The target was a bacterial RNA 2',3'-cyclic phosphodiesterase.

Target sequence: MQPNWFVAIEAVAEQPLSFPPLVEGMRLLHPADYHVTIAFFGQLPFDPSDRIAGLLSQIRSGRFCAVATEALLLPRRDYASVVALGFGEGSDTLRSVITQWRDRLRGALDLDPEQRPVLPHLTVARMKPRRDHCAIQERSRWAAALAGELPITFSFRRIGLYTWQNERKPNHPQYRATRWVELE

Starting minibinder sequence: MSDDPFDLNSQEEAIYMMYFFLEDSGGFDKEEREEALEMLKEFLKENSDEFDDEEAERMLEEFRKYLQ

The two are predicted to dock like this:
């Protein structure tokens, strides 16, 4: 299987998150993997670094913070595959970066424009595909308990071109960046 | 947008469903990939008045190709 590639803003929590006990089929993202995706490329048969390097160097939004205020079951409660944080303060900055750069970055790789609406989010947990009522209830209670830890401020200080780690181990970071751009 | 974070229509929800599965596909075994496909099928069936049959079949075929 070819690795996924994407451009994202690294997200660093200003306070550690406390998580409820995991439910069946749930996996937490490692904190080193926290990010807000700008442009998803999916599987590519080549390393896109050189083709997008020029565009990456043009992203000059400056460093900023955003406040996570919601825990979301996405895309919908009864069809959710992730628990993600949604943002209040600072969300417009995240939305602006995604809107300005997403399709320019995809276009540099000859990919079609994105059809998803812009929805800034930070995935904290992924869930195996299940639709039974008990799983939906357990996941909903987990997300509600996580929401009790909010608000939490995140710092956004650099943008990376991400792909899978060379060796992916349970409970370790799953991604690596092949290129970083520091925000000023 | 923050006023109504669930204001996605069913087509947008289906696209996001596929996106999240694509993001996590490396963590799925064969059975889990089949369950992901069945979730999309169930979603399209439950919301069939918002999708024409050709559109639904194209989404499913694209998703099957990715899961291989």
């Amino acid at each position: 299987m070819q690795p996924n590639w994407f451009v994202a803003i690294e997200a660093v929590a200003e306070q550690p998150l406390s998580f409820p006990p995991l439910v069946e089929g749930m996996r937490l993202l490692h904190p080193a993997d926290y990010h807000v995706t700008i442009a998803f490329f999916g599987q590519l048969p080549f390393d896109p670094s050189d083709r997008i390097a020029g565009l990456l160097s043009q992203i000059r939004s400056g460093r900023f913070c955003a406040v996570a205020t919601e825990a979301l079951l996405l895309p919908r409660r009864d069809y959710a595959s992730v628990v993600a944080l949604g943002f209040g303060e600072g969300s417009d900055t995240l939305r602006s970066v995604i809107t300005q750069w997403r399709d320019r970055l995809r276009g540099a790789l000859d990919l079609d424009p994105e059809q998803r609406p812009v929805l800034p989010h930070l995935t904290v947990a992924r869930m195996k595909p299940r639709r039974d009522h008990c799983a939906i209830q357990e996941r909903s209670r987990w997300a509600a308990a996580l929401a009790g830890e909010l608000p939490i401020t995140f710092s956004f200080r650099r943008i990376g071109l991400y792909t899978w780690q060379n060796e992916r181990k349970p409970n370790h970071p799953q991604y690596r960046a092949t290129r970083w751009v520091e925000l000023e | 947008m923050s006023d109504d974070p669930f204001d996605l229509n069913s087509q947008e929800e289906a696209i996001y469903m596929m996106y999240f599965f694509l993001e996590d596909s490396g963590g799925f075994d064969k059975e889990e990939r089949e369950e992901a496909l069945e979730m999309l099928k169930e979603f399209l069936k439950e919301n069939s008045d918002e999708f024409d049959d050709e559109e639904a079949e194209r989404m499913l075929e694209e998703f099957r190709k990715y899961l291989q």

All structures and effects on binding described here were computed, not measured.

The first trial changed the binder by Met1Leu/Phe6Trp and was predicted to be neutral. Neither side chain at position 1 settled against the target. In the same loop, Phe6 had only grazed target Leu72, whereas tryptophan lay against target Leu74, Leu119 and His121. The added contact brought no evident benefit, and the starting design remained the parent, the best design so far and the basis for the next trial.

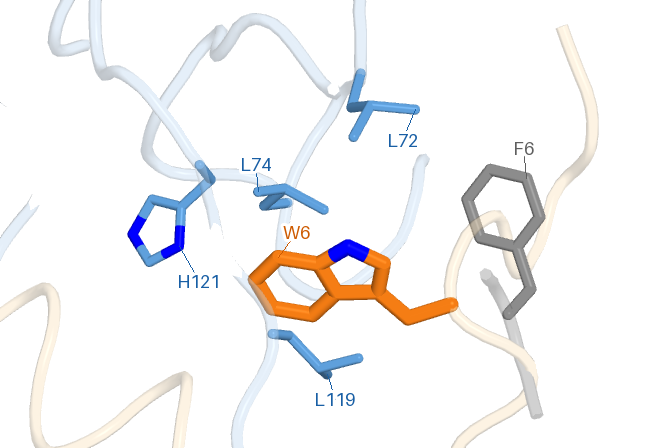
Phe6Trp beside target Leu72, Leu74, Leu119 and His121, with the old side chain gray, the new one orange and target residues blue. In every panel, a dashed line is a polar contact in that particular model; some don't hold up in repeat predictions, and the text doesn't count them.

Glu13Trp/Tyr19Asp gave a far lower predicted affinity. In the parent's first helix, Glu13 formed a salt bridge with target Arg76 and Tyr19 rested against target Arg116. The variant could not be placed reliably on the target. Tryptophan cannot pair charges with arginine, and aspartate offers it no aromatic face, so either change could have been responsible.

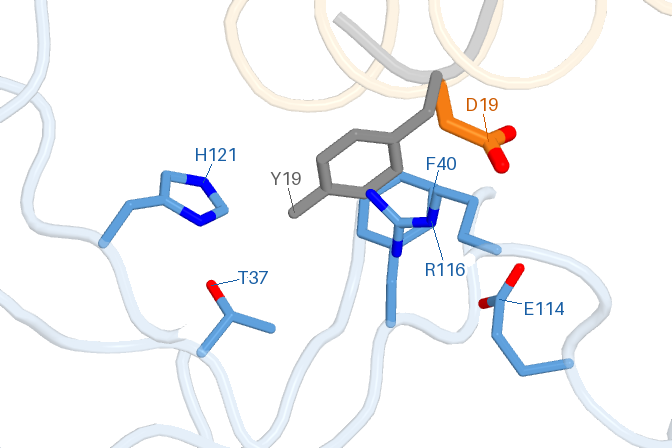
Tyr19Asp with target Phe40, Glu114 and Arg116.

Tyr19Val/Glu32Ile was also predicted to be strongly deleterious, and no dependable model of the complex emerged. Valine removed the ring beside target Arg116. Isoleucine removed an acid in the binder's second helix that had paired with target Lys128 and touched Pro129. The cost could not be divided between the two.

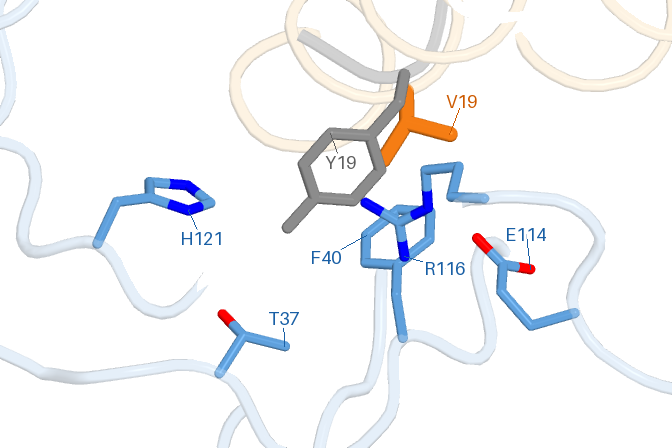
Tyr19Val among target Thr37, Phe40, Arg116 and His121.

With Glu12Leu/Phe20Val, predicted affinity was much lower. Binder Phe20, on the first helix, had filled a largely nonpolar pocket made by target Leu74, Pro75, Val82 and His121. Valine reached only Pro75, and the binder shifted on the target. Leucine at position 12 also lost glutamate's contact with target Pro117. An underfilled pocket was a plausible cause, though not an isolated one.

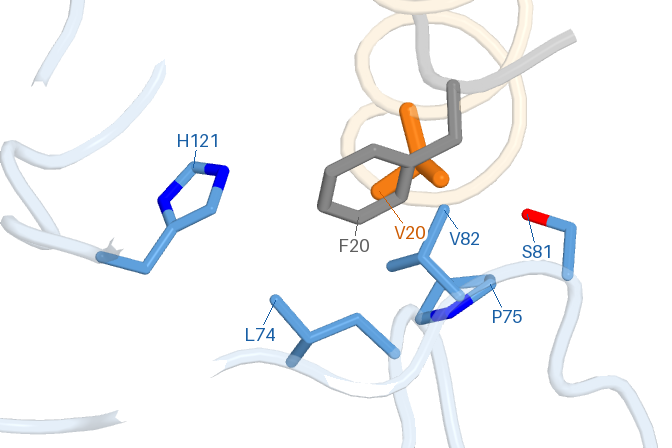
Phe20Val with target Leu74, Pro75, Val82 and His121.

The next trial, Met17Phe/Tyr19Trp, lowered predicted affinity sharply. Binder Phe17 kept methionine's contacts with target Pro75 and Tyr79, and Trp19 touched target Phe40 as well as Arg116, so the local contacts did not explain the result. Farther away, binder Phe28 and Glu32 left target Pro129, and the salt bridge to target Arg126 passed from binder Glu23 to Asp24. The added bulk may have disturbed how the helix sat.

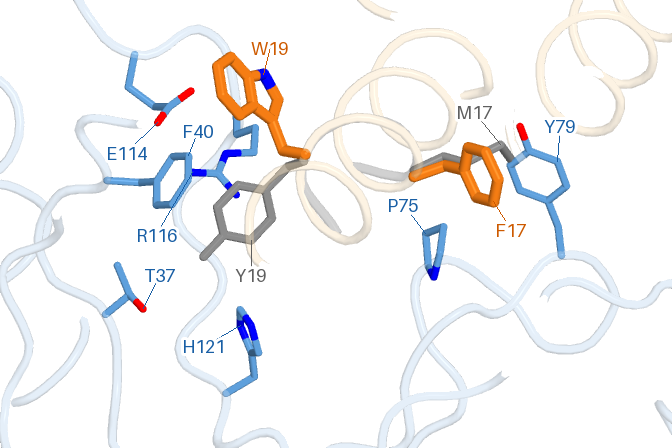
Met17Phe and Tyr19Trp near target Phe40, Pro75, Tyr79 and Arg116.

Ile15Thr/Phe43Leu was predicted to be highly deleterious. The smaller, polar threonine gave up isoleucine's contact with target Arg116. On the binder's second helix, Leu43 still met target Tyr79 but no longer reached Arg76. Binder Glu23 also lost its salt bridge to target Arg126. Both changes withdrew nonpolar surface from an arginine, which new polar contacts with target Asn4 and Arg27 apparently could not offset.

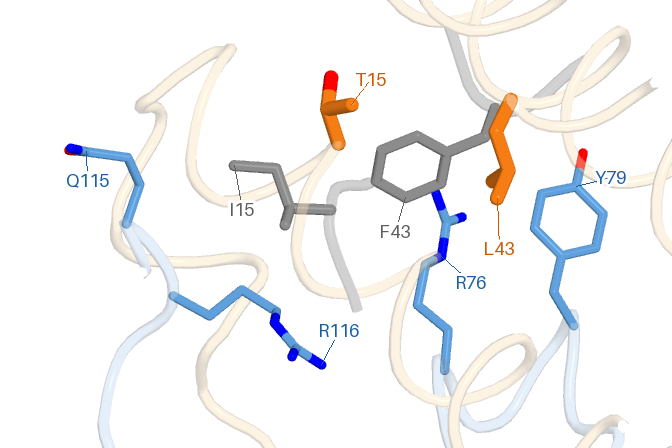
Ile15Thr and Phe43Leu with target Arg76, Tyr79, Gln115 and Arg116.

For Leu8Ile/Ser25Asp, predicted affinity was again far lower. Loop position 8 stayed against target Pro117, while position 25, late in the first helix, traded a faint touch on target Met1 for one on Trp164. The losses lay elsewhere: binder Glu23 no longer paired with target Arg126, and binder Glu32 and Glu35 came off target Pro129. Another acid next to the binder's Glu23 and Asp24 may have unsettled this region.

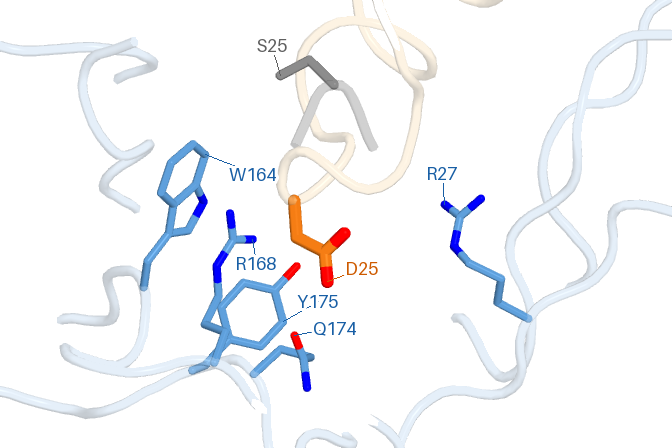
Ser25Asp near target Arg27, Trp164 and Arg168, with the old binder superimposed on the new pose.

Leu22Gln/Glu32Asp was predicted to be beneficial. Binder Gln22 retained the backbone hydrogen bond to target Asn4 and added contact with target Phe40. Binder Asp32 preserved the interactions with target Lys128 and Pro129 and gained a salt bridge to Arg130, while binder Glu35 now paired with target Arg131. The shorter acid seemed to suit this basic target loop, although either change could have supplied the gain. Both were carried forward in the new parent.

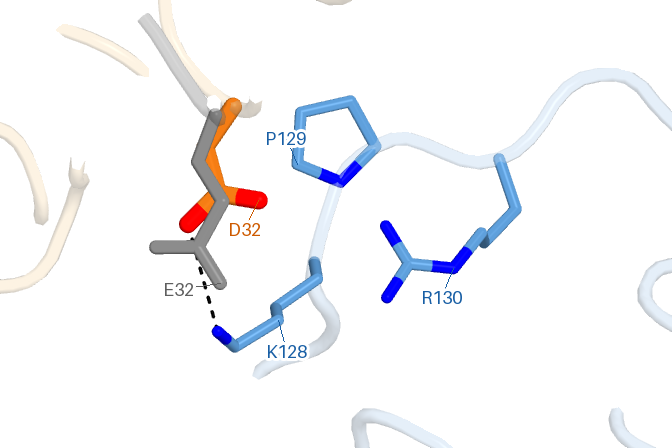
Glu32Asp beside target Lys128, Pro129 and Arg130.

On that parent, Glu12Val/Glu35Gln gave much lower predicted affinity, with no trustworthy placement of the binder. Its Glu12 had lain against target Pro117, and its Glu35 had touched target Pro129 and paired with Arg131. Glutamine removed the charge needed for that pairing, while valine, which branches close to the backbone, may have destabilized the first helix.

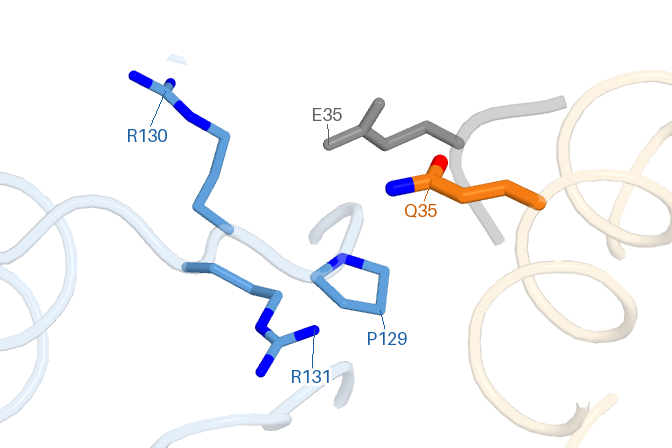
Glu35Gln with target Pro129, Arg130 and Arg131.

Pro5Ala/Glu35Asp left predicted affinity about the same and was not retained. Binder Ala5 made a loop contact with target Leu72. Asp35 stayed on target Pro129 but lost Arg131, which gained a salt bridge with binder Glu46. The bridge from position 35 therefore appeared dispensable, at least when another acid could stand in.

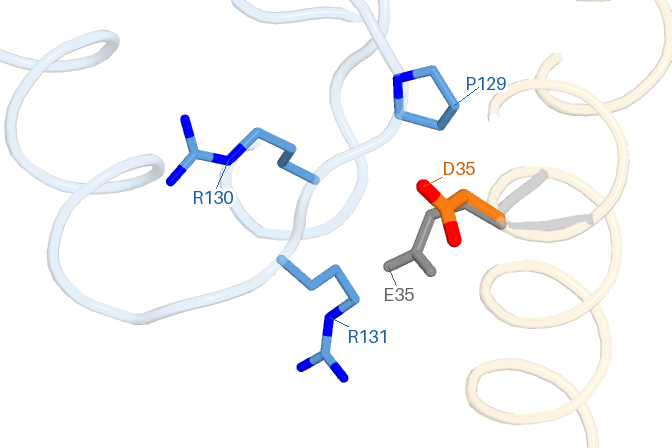
Glu35Asp with target Pro129, Arg130 and Arg131.

Phe20Leu/Arg33Tyr was predicted to be strongly deleterious. Leucine still touched target Leu74, Pro75 and Val82, but missed Ser81 and His121, which the parent's ring had reached. Binder Glu23 also lost its backbone hydrogen bond to target Asn4. Tyrosine brought binder position 33, previously without a lasting contact, against target Met1. The result suggested that the pocket needed the size and flat shape of phenylalanine as well as its hydrophobicity.

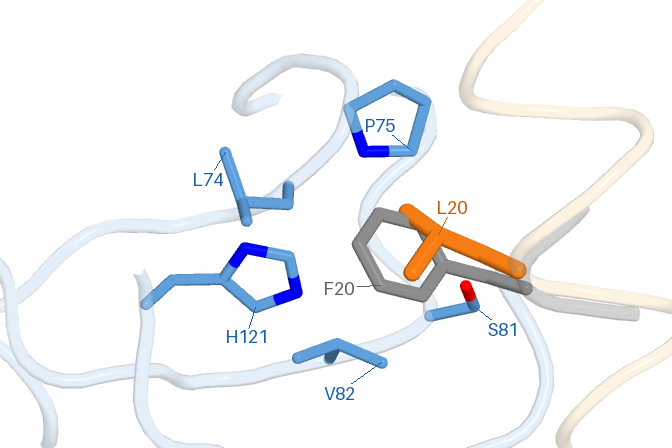
Phe20Leu among target Leu74, Pro75, Ser81, Val82 and His121.

The prediction for Tyr16Phe/Glu35Ser was neutral, and the parent stood. Phenylalanine kept the first helix in contact with target Pro75, Arg116, Pro117 and Leu119, but lacked tyrosine's hydrogen bond to the Pro117 backbone. Serine kept target Pro129 and gave up Arg131. The ring at position 16 thus seemed to matter more than its hydroxyl. Tolerance of an uncharged residue at 35 also cast suspicion on valine in the earlier Glu12Val/Glu35Gln pair.

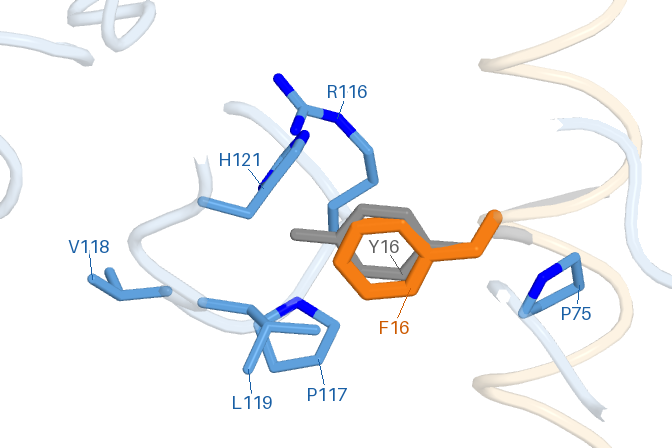
Tyr16Phe beside target Pro75, Arg116, Pro117 and Leu119.

Tyr16Phe/Phe21Asn made predicted affinity far lower and left the binder's position uncertain. Because Tyr16Phe had just been tolerated, Phe21Asn was the likelier cause. In the parent, Phe21 extended from the first helix to target Pro129. A small polar amide would replace that nonpolar surface poorly, and might also weaken the binder's own fold.

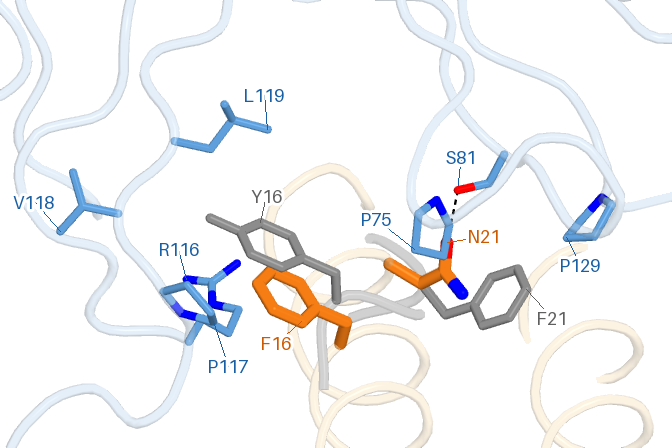
Tyr16Phe and Phe21Asn with target Pro75, Ser81, Pro117 and Pro129.

Ala36Val/Gln68Ile was predicted to be deleterious, though less severely. Binder Ala36 had sat against target Pro129, yet the larger valine only skimmed it, and binder Phe21 and Phe28 lost the same proline. This suggested that extra bulk on the second helix held the target loop away. At the binder's terminus, Gln68Ile removed only a marginal contact with target Met1.

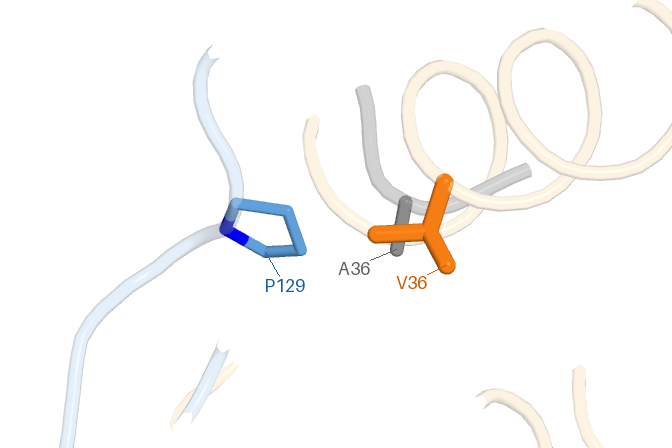
Ala36Val next to target Pro129.

After Tyr19Ile/Glu35Asp, predicted affinity was far below the parent's. Isoleucine touched target Phe40 and Arg116, as tyrosine had, but binder Asp35 made no lasting contact, and binder Glu23 lost its hydrogen bond to target Asn4 and its packing against Arg126. Glu35Asp had been tolerated earlier, which pointed to position 19. Reaching the same neighbors apparently did not reproduce the fit of tyrosine.

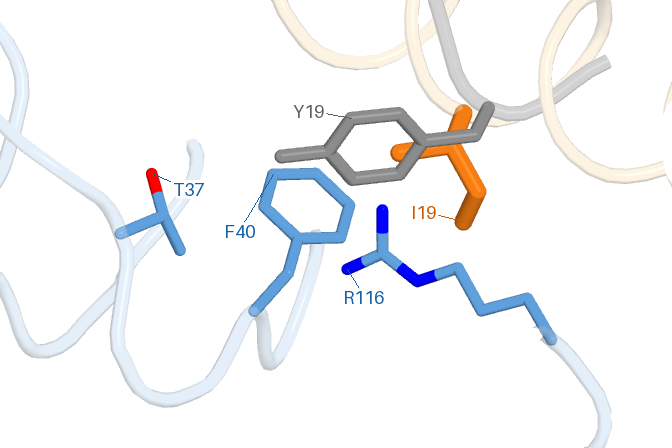
Tyr19Ile with target Thr37, Phe40 and Arg116.

Glu12Leu/Phe20Ser was predicted to be highly deleterious, and yielded no reliable bound arrangement. Serine is too small and polar to fill the target pocket around Leu74, Pro75 and Val82, an explanation consistent with the shortfalls of valine and leucine there. As before, losing binder Glu12 beside target Pro117 may have contributed.

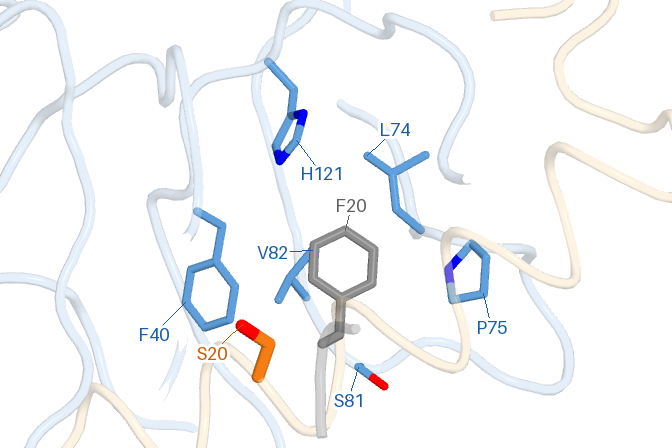
Phe20Ser near target Leu74, Pro75, Val82 and His121, with the variant superimposed on the parent's pose.

With Met17Phe/Ser25Ile, predicted affinity was higher. Binder Ser25 had scarcely reached target Met1, whereas isoleucine nestled against both Met1 and Trp164. Binder Phe17 only brushed target Pro75, Tyr79 and Ser81, a looser contact than methionine had made. Elsewhere, binder Met39 gained target Arg130 and binder Phe21 lost target Pro129. The new nonpolar contact at position 25 was the more evident explanation, but it was not tested alone. Both changes passed into the new parent.

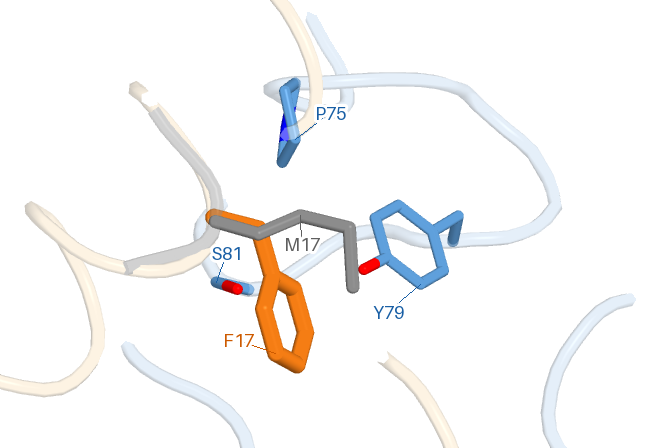
Met17Phe with target Pro75, Tyr79 and Ser81.

Phe6Tyr/Ile15Tyr was predicted to be neutral and was not kept. Binder Tyr6 held on to target Leu119, added Leu72 and Gly86, and formed hydrogen bonds to the backbone of target Phe87 and Pro120. Binder Tyr15 kept isoleucine's contacts with target Gln115 and Arg116 and added a hydrogen bond to Gln115. These bonds may only have repaid the cost of taking polar groups out of water.

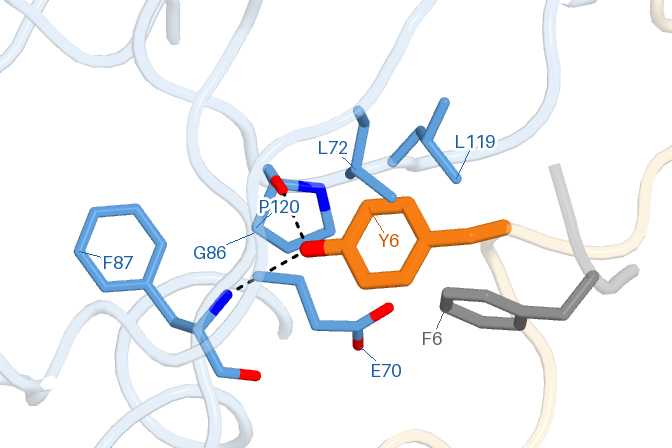
Phe6Tyr among target Leu72, Gly86, Phe87, Leu119 and Pro120.

The best design overall carried Met17Phe/Leu22Gln/Ser25Ile/Glu32Asp. Its predicted affinity was far higher than that of the starting design, and its interface was modelled with confidence.

Final sequence: MSDDPFDLNSQEEAIYFMYFFQEDIGGFDKEDREEALEMLKEFLKENSDEFDDEEAERMLEEFRKYLQ

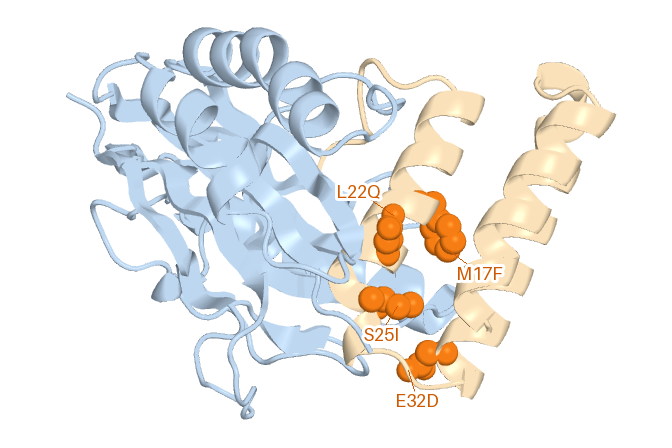
The whole final complex, with the target pale blue, the binder pale orange and side chains that differ from the start as orange spheres.

Because changes came in pairs, the preferences of single positions remained inferences. The predictions favored a first helix carrying Phe20 in the target pocket of Leu74, Pro75, Ser81, Val82 and His121, Tyr19 against target Phe40 and Arg116, and either tyrosine or phenylalanine at 16 beside target Pro117. They also favored keeping binder Phe21 and a sizeable side chain at 15, with Gln22 by target Phe40 and a nonpolar Ile25 against target Met1 and Trp164. Around this core, binder acids met target bases: Glu13 with Arg76, Glu23 with Arg126, Asp24 with Arg27, Asp32 with Lys128 and Arg130, and Glu42 with Arg131. On the second helix, the predictions favored a small Ala36 against target Pro129 and an aromatic Phe43 against target Arg76 and Tyr79.

Binder position 6 accepted other aromatic rings, and position 35 accepted aspartate or serine, without predicted gain. The changes to avoid, on these predictions, were shrinking Phe20, replacing Tyr19 or Glu12, making position 21 polar, putting an acid at 25, removing the acid at 32, and crowding target Pro129 from position 36.